# Designing a minibinder for 3-oxoadipate enol-lactonase 2

The target is 3-oxoadipate enol-lactonase 2 from Desulfosporosinus acididurans, possibly just one domain of it: MPTVKVEDITMYYEFHGEKNANSLVIIPGLGTDLTVYKEIINQLSEEFKVLAFDNRGSGRTDKPDIIYTIEMMANDTAKLIRAVGVNRGNILGISLGGRIALGSLL

The starting binder has 81 residues: MEAERELEEIIETVLLIVEEIGDEDFDVMYIIIDADDDFSLSEETIKLLLERLRADPIIGEVTVRPLSPDSRAYVFRVRRR

Predicted structure:
């Protein structure tokens, strides 16, 4: 149900911590979906209104049979952010490793 | 290695997103996660990343701090101009 049309695809997204005023968008790595970040989302949602989503070609987002580029995914994300009503906040990119507790970082 | 390529892709992706969003203010954070003894960012790599970010015309401010005193993970905080 939490989907929105962006360009040629329908993207799946979730908000967590909707009671918080400060928004934070988690940028998933290429070829991943939001389930990879489940623990991080839970930790951050204590302090942020977290937007998480599945990139094109992943999870519950549409998977057109084309070559995916960084520019294409950046455009998808920018349009998703505006479509769901996030106008300001934080954008978080996370490198692999995945085992650090982030709740005390921010 | 693979983690360094992922970091470069994440940085590039985030910078393109900030550019595509336009006039809105978004703080950008990068977190380098040191999962094991196998990966860490060198001081030289951190300096190069900082210089690259500060040189981008859409970027106004960049700061970097370690995640904690003993951590090999770093948080880069980036604001657009």
């Amino acid at each position: 149900m939490p989907t929105v049309k962006v360009e040629d695809i329908t993207m799946y997204y979730e908000f967590h911590g909707e009671k918080n005023a400060n928004s934070l968008v988690i940028i998933p790595g290429l070829g991943t979906d939001l389930t990879v970040y489940k623990e991080i989302i839970n930790q951050l949602s204590e302090e942020f209104k977290v937007l998480a989503f599945d990139n094109r070609g992943s999870g519950r987002t549409d998977k057109p049979d084309i070559i995916y580029t960084i520019e294409m995914m950046a455009n998808d994300t920018a349009k998703l952010i505006r479509a769901v009503g996030v106008n300001r906040g934080n954008i978080l990119g996370i490198s692999l490793g995945g085992r650090i507790a982030l709740g005390s970082l921010l | 290695m693979e983690a360094e390529r992922e970091l470069e892709e994440i940085i590039e992706t985030v910078l393109l997103i900030v550019e595509e969003i336009g006039d809105e203010d978004f703080d950008v954070m990068y977190i380098i996660i040191d999962a094991d003894d196998d990966f860490s960012l060198s001081e030289e790599t951190i300096k190069l990343l900082l210089e690259r970010l500060r040189a981008d015309p859409i970027i106004g401010e960049v700061t970097v701090r370690p995640l904690s005193p003993d951590s090999r993970a770093y948080v880069f905080r980036v604001r657009r101009r």

The site includes a helical face of the target from Ile70 to Arg82, strand residues Ile27 and Asn90 to Ile94, and the neighboring loops. The binder approaches it with its first helix, a loop and a strand. All structures and binding effects described here are computed predictions, not measurements.

## The helix end and the loop after it

What does E20D+F26M do to the starting design? The binder's Glu20 only grazes target Asn75 and Ala78, while its Phe26 rests against Ile81 and the stretch from Val86 to Ile91. The variant scores far below the start and has no reliable pose. Losing a broad aromatic ring is a plausible cause, though the shorter acid may contribute.

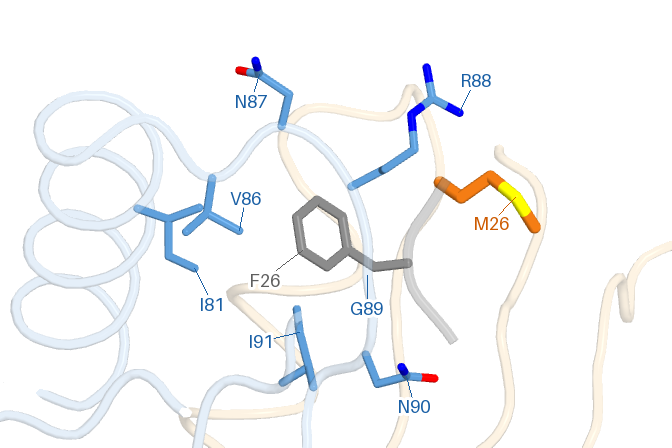
F26M laid onto the earlier pose near target Ile81 and Val86 to Ile91, with the old side chain gray, the new orange and target residues blue. In every panel, a dashed line is a polar contact in that particular model; the text counts only contacts that most of the models share.

How does F26L+D27Q compare? It replaces the same ring, along with the binder's Asp27, which makes a backbone hydrogen bond with target Gly89. Predicted affinity decreases, and again the binder cannot be placed with confidence. Leucine is hydrophobic but may not cover the patch as phenylalanine does.

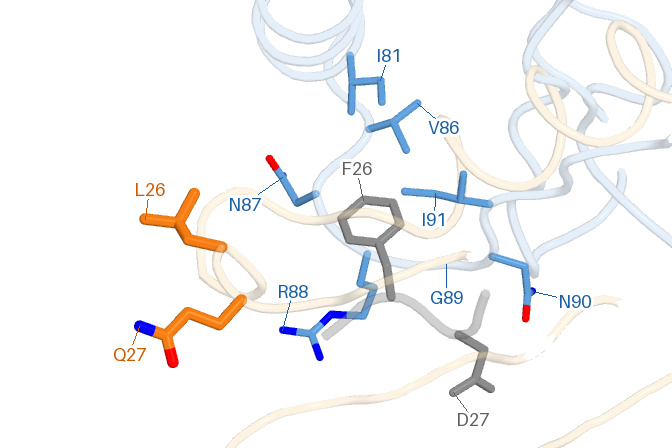
F26L+D27Q laid onto the earlier pose, near target Ile81 and Val86 to Ile91.

What happens with L16T+I21L? The binder's Leu16 lies against target Ile70, Glu71 and Ala74, and its Ile21 touches Ala78 and forms a backbone hydrogen bond to Arg82. This variant is expected to be a stronger binder and becomes the current lead. Thr16 keeps only Ala74, but Leu21 retains the hydrogen bond and packs against Ala78, Ile81 and Arg82. The binder's Ile32 also gains target Ile94. Leucine's shape may suit the helix end better, although neither mutation is tried alone.

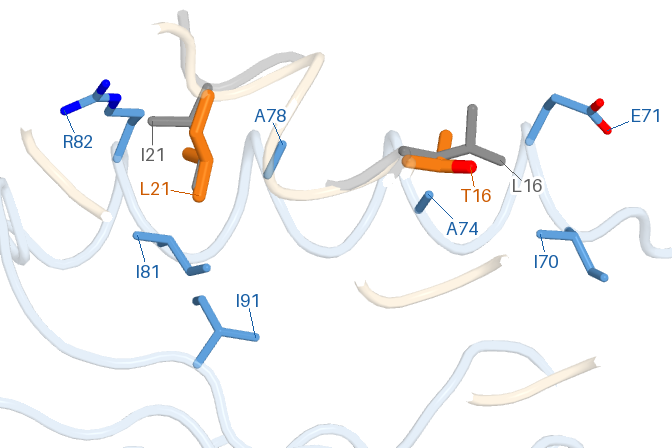
L16T+I21L beside target Ile70, Glu71, Ala74, Ala78, Ile81 and Arg82.

What is the effect of L21Q+I31L? The binder's Leu21 sits against target Ala78, Ile81 and Arg82, whereas its Ile31 just brushes Gly93. The predicted effect is strongly negative, with no dependable pose. A polar amide probably makes a poor substitute for leucine on this largely nonpolar patch.

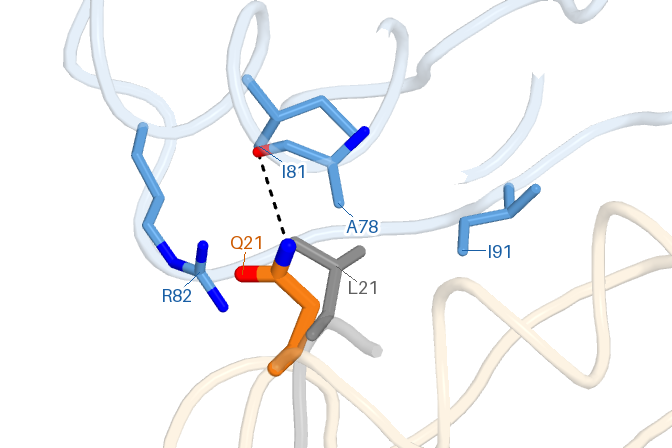
L21Q near target Ala78, Ile81, Arg82 and Ile91.

## The strand and its flanking loops

How does I32S+D34S fare? The binder's Ile32 packs against target Leu92, Ile94 and Leu102, with backbone hydrogen bonds to Gly93 and Ser95. Its Asp34 bonds to the Ser95 backbone and touches Leu96 and Ile100. The variant is inferior by the score. The pose shifts, Ser32 merely skims Ser95, Ser34 has no lasting contact, and the backbone pairing rearranges. Serines probably offer too little surface for these hydrophobic neighbors.

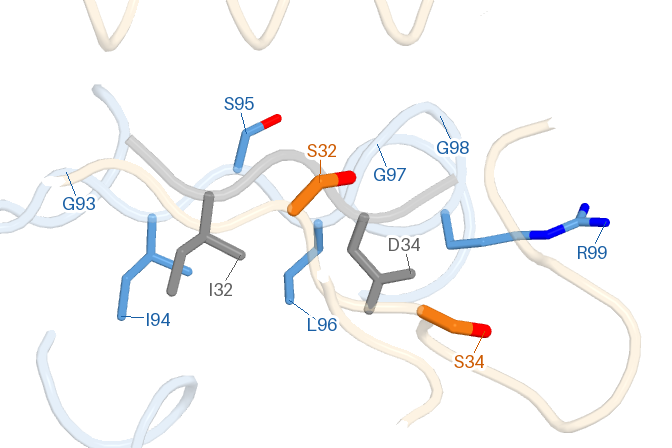
I32S+D34S beside target Gly93 to Arg99.

What comes of E6Q+D36Q? Both binder acids are peripheral, with Glu6 grazing target Ser95 and Asp36 grazing Gly97 to Arg99. Predicted affinity is essentially unchanged, and the current lead stays. The glutamines also touch only lightly, and the binder's Asp34 loses Leu96. Neither charge appears to matter much.

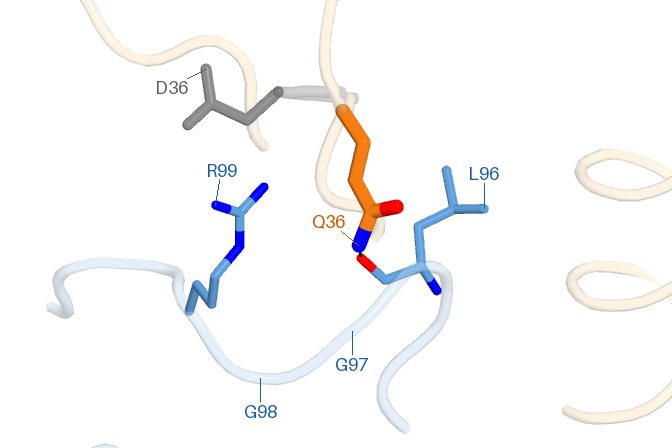
D36Q near target Leu96 to Arg99.

What does D25G+D34P bring? The binder's Asp25 leans on target Arg88 and bonds to the Gly89 backbone, while its Asp34 bonds to the Ser95 backbone and touches Leu96 and Ile100. The variant scores above the current lead and replaces it. Gly25 keeps the Gly89 bond. Pro34 gives up its hydrogen bond but packs against Ser95, Leu96 and Ile100. A rigid, nonpolar ring may suit that surface, and glycine may ease the loop's geometry, but their contributions cannot be separated.

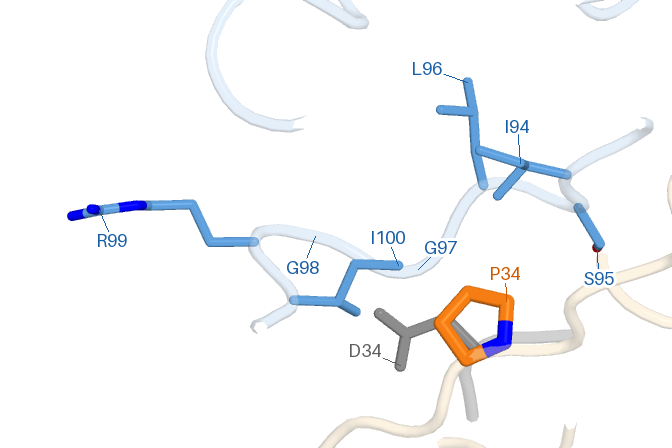
D34P against target Ile94 to Ile100.

Where does M29Y+Y30F leave the design? The binder's Met29 hardly touches target Ile91. Its Tyr30 packs against Asn90, Leu92 and Leu105 and pairs with the backbone of Ile91 and Gly93. Predicted affinity decreases sharply. Tyr29 now rests on Ile91, and Phe30 keeps the pairing but packs only against Asn90. The binder's Val28 loses its backbone bond to Ile91, and its Pro34 leaves Leu96 and Ile100. Added bulk at 29, the missing hydroxyl at 30, or both may unsettle the strand.

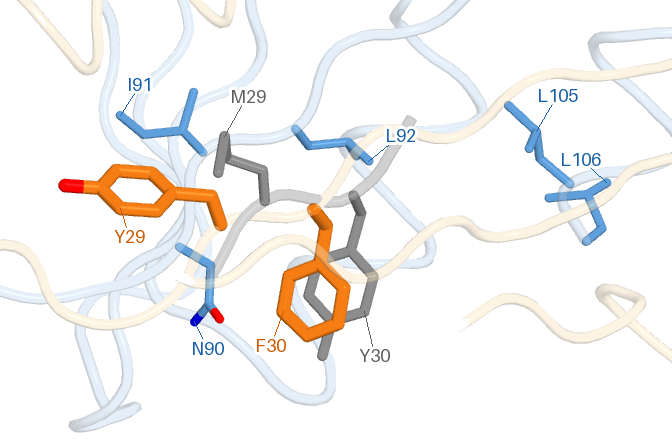
M29Y+Y30F beside target Asn90, Ile91, Leu92, Leu105 and Leu106.

## Along the helix and the adjacent strand

How does the design respond to E12R+V14I? The binder's Glu12 touches target Ile70 and sits near the like charge of Glu71, while its Val14 packs against Ile27 and Ile91. The predicted effect is negative, despite removing that apparent repulsion. The pose shifts, neither new residue holds a steady contact, and the binder's Ile10 loses target Ile27 and Gly93. The larger isoleucine may fit poorly, though arginine could also move the helix.

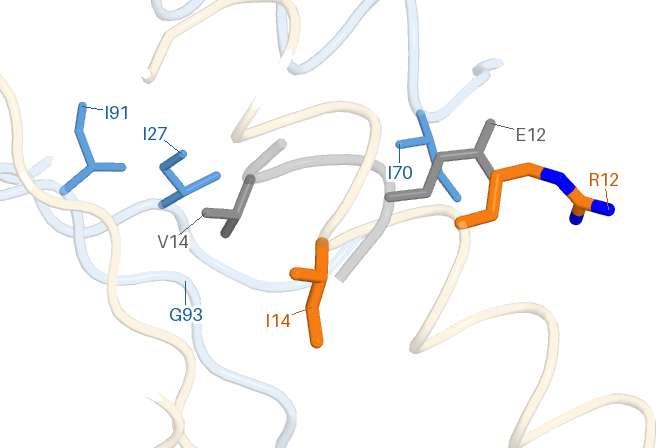
E12R+V14I near target Ile27, Ile70, Ile91 and Gly93.

What follows from T13E+M29Y? The binder's Thr13 lightly touches target Ile27, Leu30, Ile70 and Ala74, and its Met29 brushes Ile91. The variant is expected to be a much weaker binder. In a shifted pose, Glu13 packs against Ile70, and Tyr29 takes up the Asn90 contact and backbone bonds to Ile91 and Gly93, previously made by binder Tyr30. The strand seems to slip out of register, and a charge among nonpolar residues may add to the cost.

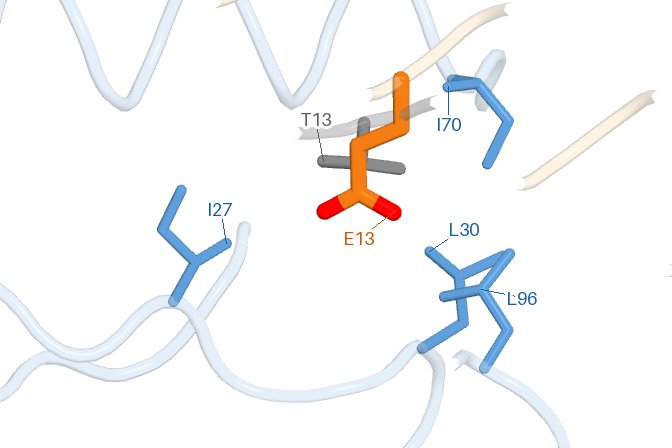
T13E near target Ile27, Leu30, Ile70 and Leu96.

What about L21Q+I32Y? The binder's Leu21 contacts target Ala78, Ile81 and Arg82, and its Ile32 packs against Leu92 and Ile94 while pairing with Gly93 and Ser95. This variant is far inferior by the score and yields no trustworthy pose. Both Gln21 variants behave this way, which casts suspicion on glutamine without clearing the bulky tyrosine.

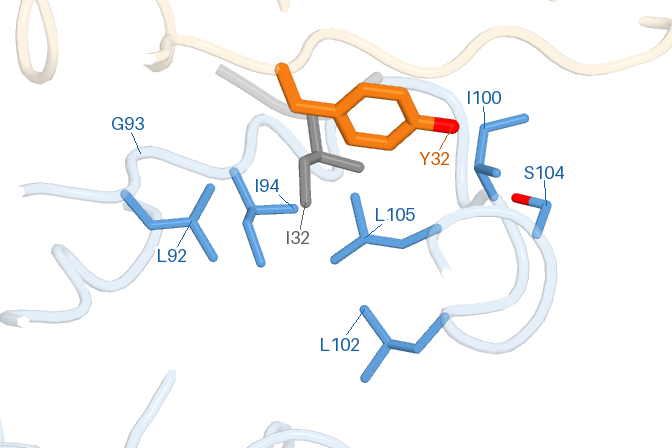
I32Y among target Leu92, Gly93, Ile94, Ile100, Leu102, Ser104 and Leu105.

How does L7I+E20K score? The binder's Leu7 rests on target Ser95, and its Glu20 makes a backbone hydrogen bond to Arg82. Predicted affinity increases, making this the current lead. Ile7 only skims Ser95, but Lys20 keeps the Arg82 bond, packs against Glu71, Ala74 and Asn75, and forms a salt bridge with Glu71. Replacing an acid with a long, positive side chain near a target acid is the likelier source of the gain.

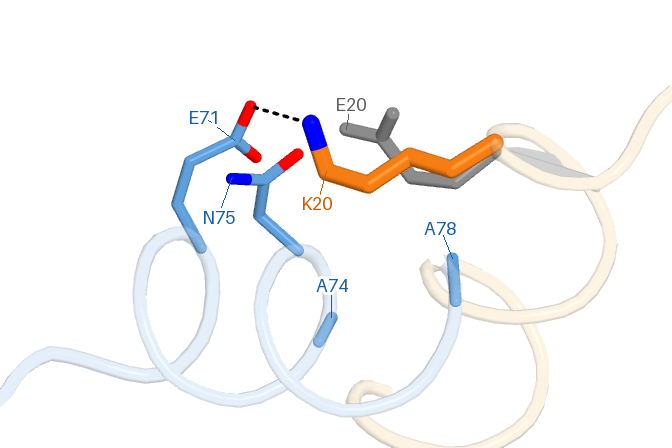
E20K beside target Glu71, Ala74, Asn75 and Ala78.

## The aromatic residues and the helix end

What does exchanging rings in F26Y+Y30F do? The binder's Phe26 covers target Ile81, Val86 to Gly89 and Ile91, while its Tyr30 touches Asn90 and pairs with Ile91 and Gly93. The variant scores far below the current lead. Tyr26 adds a hydrogen bond to the Val86 backbone, but the pose shifts and Phe30 loses the pairing, only grazing Leu92 and Gly93. Either hydroxyl change could be responsible, though Phe30 is common to two large predicted losses.

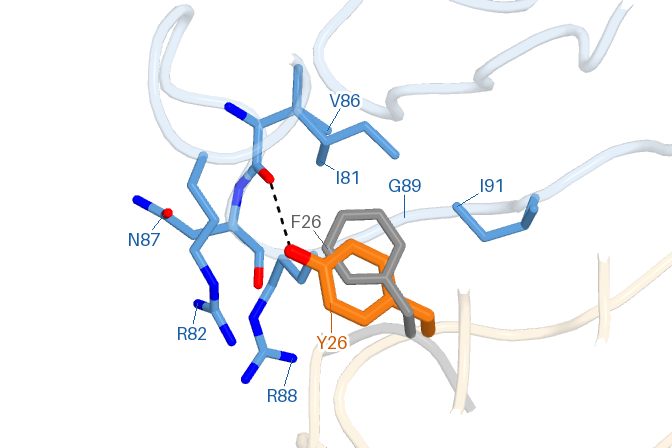
F26Y near target Ile81, Arg82, Val86 to Gly89 and Ile91.

What is the result of I31V+F39Q? The binder's Ile31 barely reaches target Gly93, and its Phe39 packs against Leu96. The variant is expected to be a weaker binder. Val31 remains marginal and Gln39 has no stable contact, although the binder's Ile10 gains Ile94. Losing the ring against Leu96 is the more evident explanation.

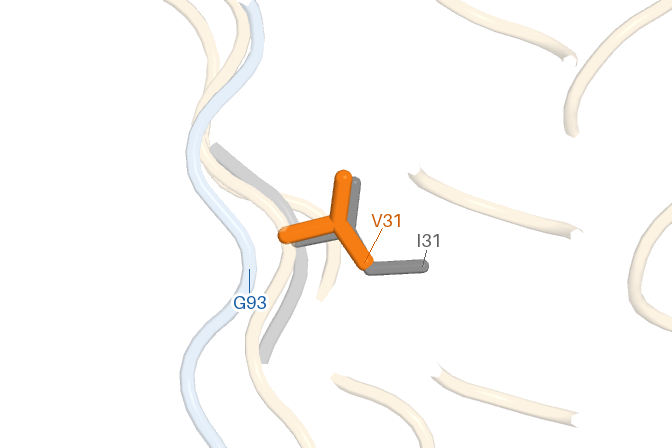
I31V beside target Gly93.

How does K20I+Y30S turn out? The binder's Lys20 makes the salt bridge with target Glu71 and the backbone bond to Arg82, and its Tyr30 lies against Asn90 while pairing with Ile91 and Gly93. The predicted effect is strongly negative. Ile20 packs against Ala74, Asn75 and Ala78 but makes neither polar link. Ser30 hydrogen-bonds to Asn90 and keeps the Ile91 pairing, yet loses Gly93. Both changes plausibly cost something.

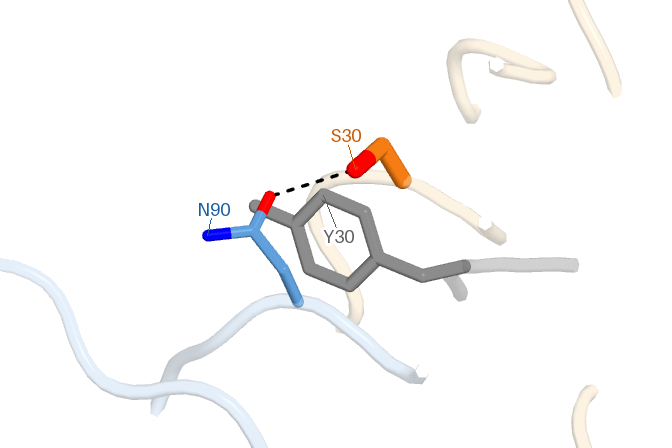
Y30S beside target Asn90, with the old binder laid onto the new pose.

And K20I+M29F? This changes the binder's Lys20, partner of target Glu71 and Arg82, and its Met29, which grazes Ile91. Predicted affinity decreases steeply. Ile20 touches Glu71, Ala74 and Asn75 without the polar links, and Phe29 packs against Ile91. Helix contacts rearrange, with the binder's Glu9 losing target Ile70 and its Ile10 losing Ile27. Ile20 and a ring at 29 each appear in other large losses, so the blame may be shared.

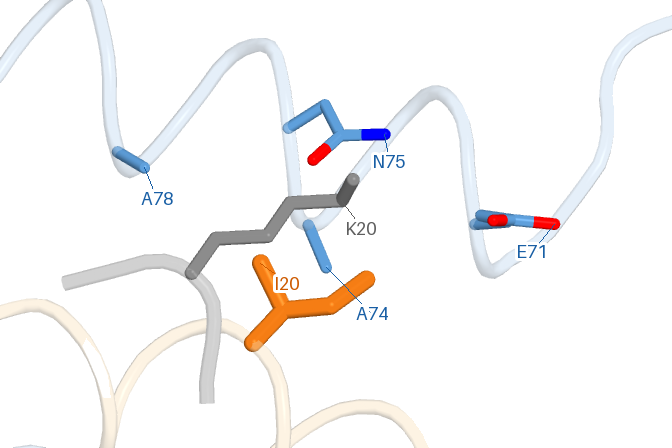
K20I near target Glu71, Ala74, Asn75 and Ala78.

What does A3P+K20H change? The binder's Ala3 touches target Leu96, and its Lys20 bridges to Glu71 while packing against Ala74 and Asn75. The variant scores about level with the current lead and is not carried forward. Pro3 keeps Leu96. His20 hydrogen-bonds to Glu71 and retains the Ala74, Asn75 and Arg82 contacts, suggesting that a hydrogen bond can stand in for the salt bridge.

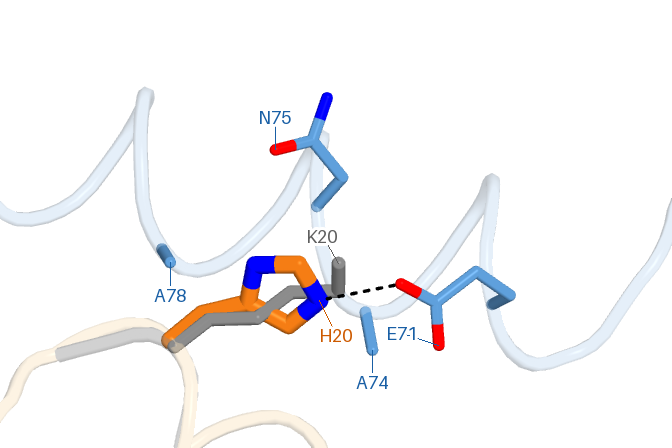
K20H beside target Glu71, Ala74, Asn75 and Ala78.

## The best design and what the target favors

The best design carries L7I+L16T+E20K+I21L+D25G+D34P. It scores far above the start, and its interface is predicted with confidence.

Its sequence is: MEAEREIEEIIETVLTIVEKLGDEGFDVMYIIIPADDDFSLSEETIKLLLERLRADPIIGEVTVRPLSPDSRAYVFRVRRR

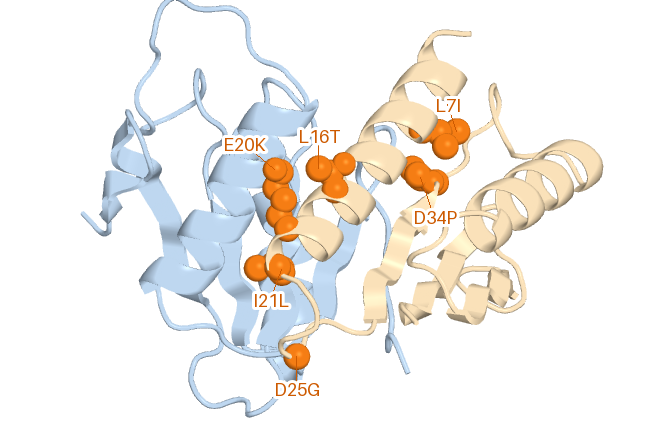
The final complex, with the target pale blue, the binder pale orange and side chains that differ from the start as orange spheres.

Because every variant pairs two mutations, preferences at single positions are inferences. On the binder's helix, the predictions favor nonpolar Ile10, Val14 and Ile17 around target Ile27, leucine at 21 against Ala78 and Ile81, and lysine or histidine at 20 as a polar partner for Glu71.

Beyond the helix, they favor the binder's Phe26 against target Ile81 and the Val86 loop, and a strand whose Val28, Tyr30 and Ile32 pair with the backbone of Ile91, Gly93 and Ser95. Binder Gly25 keeps the backbone link to Gly89, while Pro34 and Phe39 supply nonpolar surface for Leu96.

The predictions disfavor variants that replace binder Phe26, Tyr30 or Ile32, put an aromatic ring at 29, or place glutamate at 13, aspartate or isoleucine at 20, or glutamine at 21 or 39. Above all, they favor keeping the strand in register, since new local contacts repeatedly fail to make up for disturbed backbone pairing.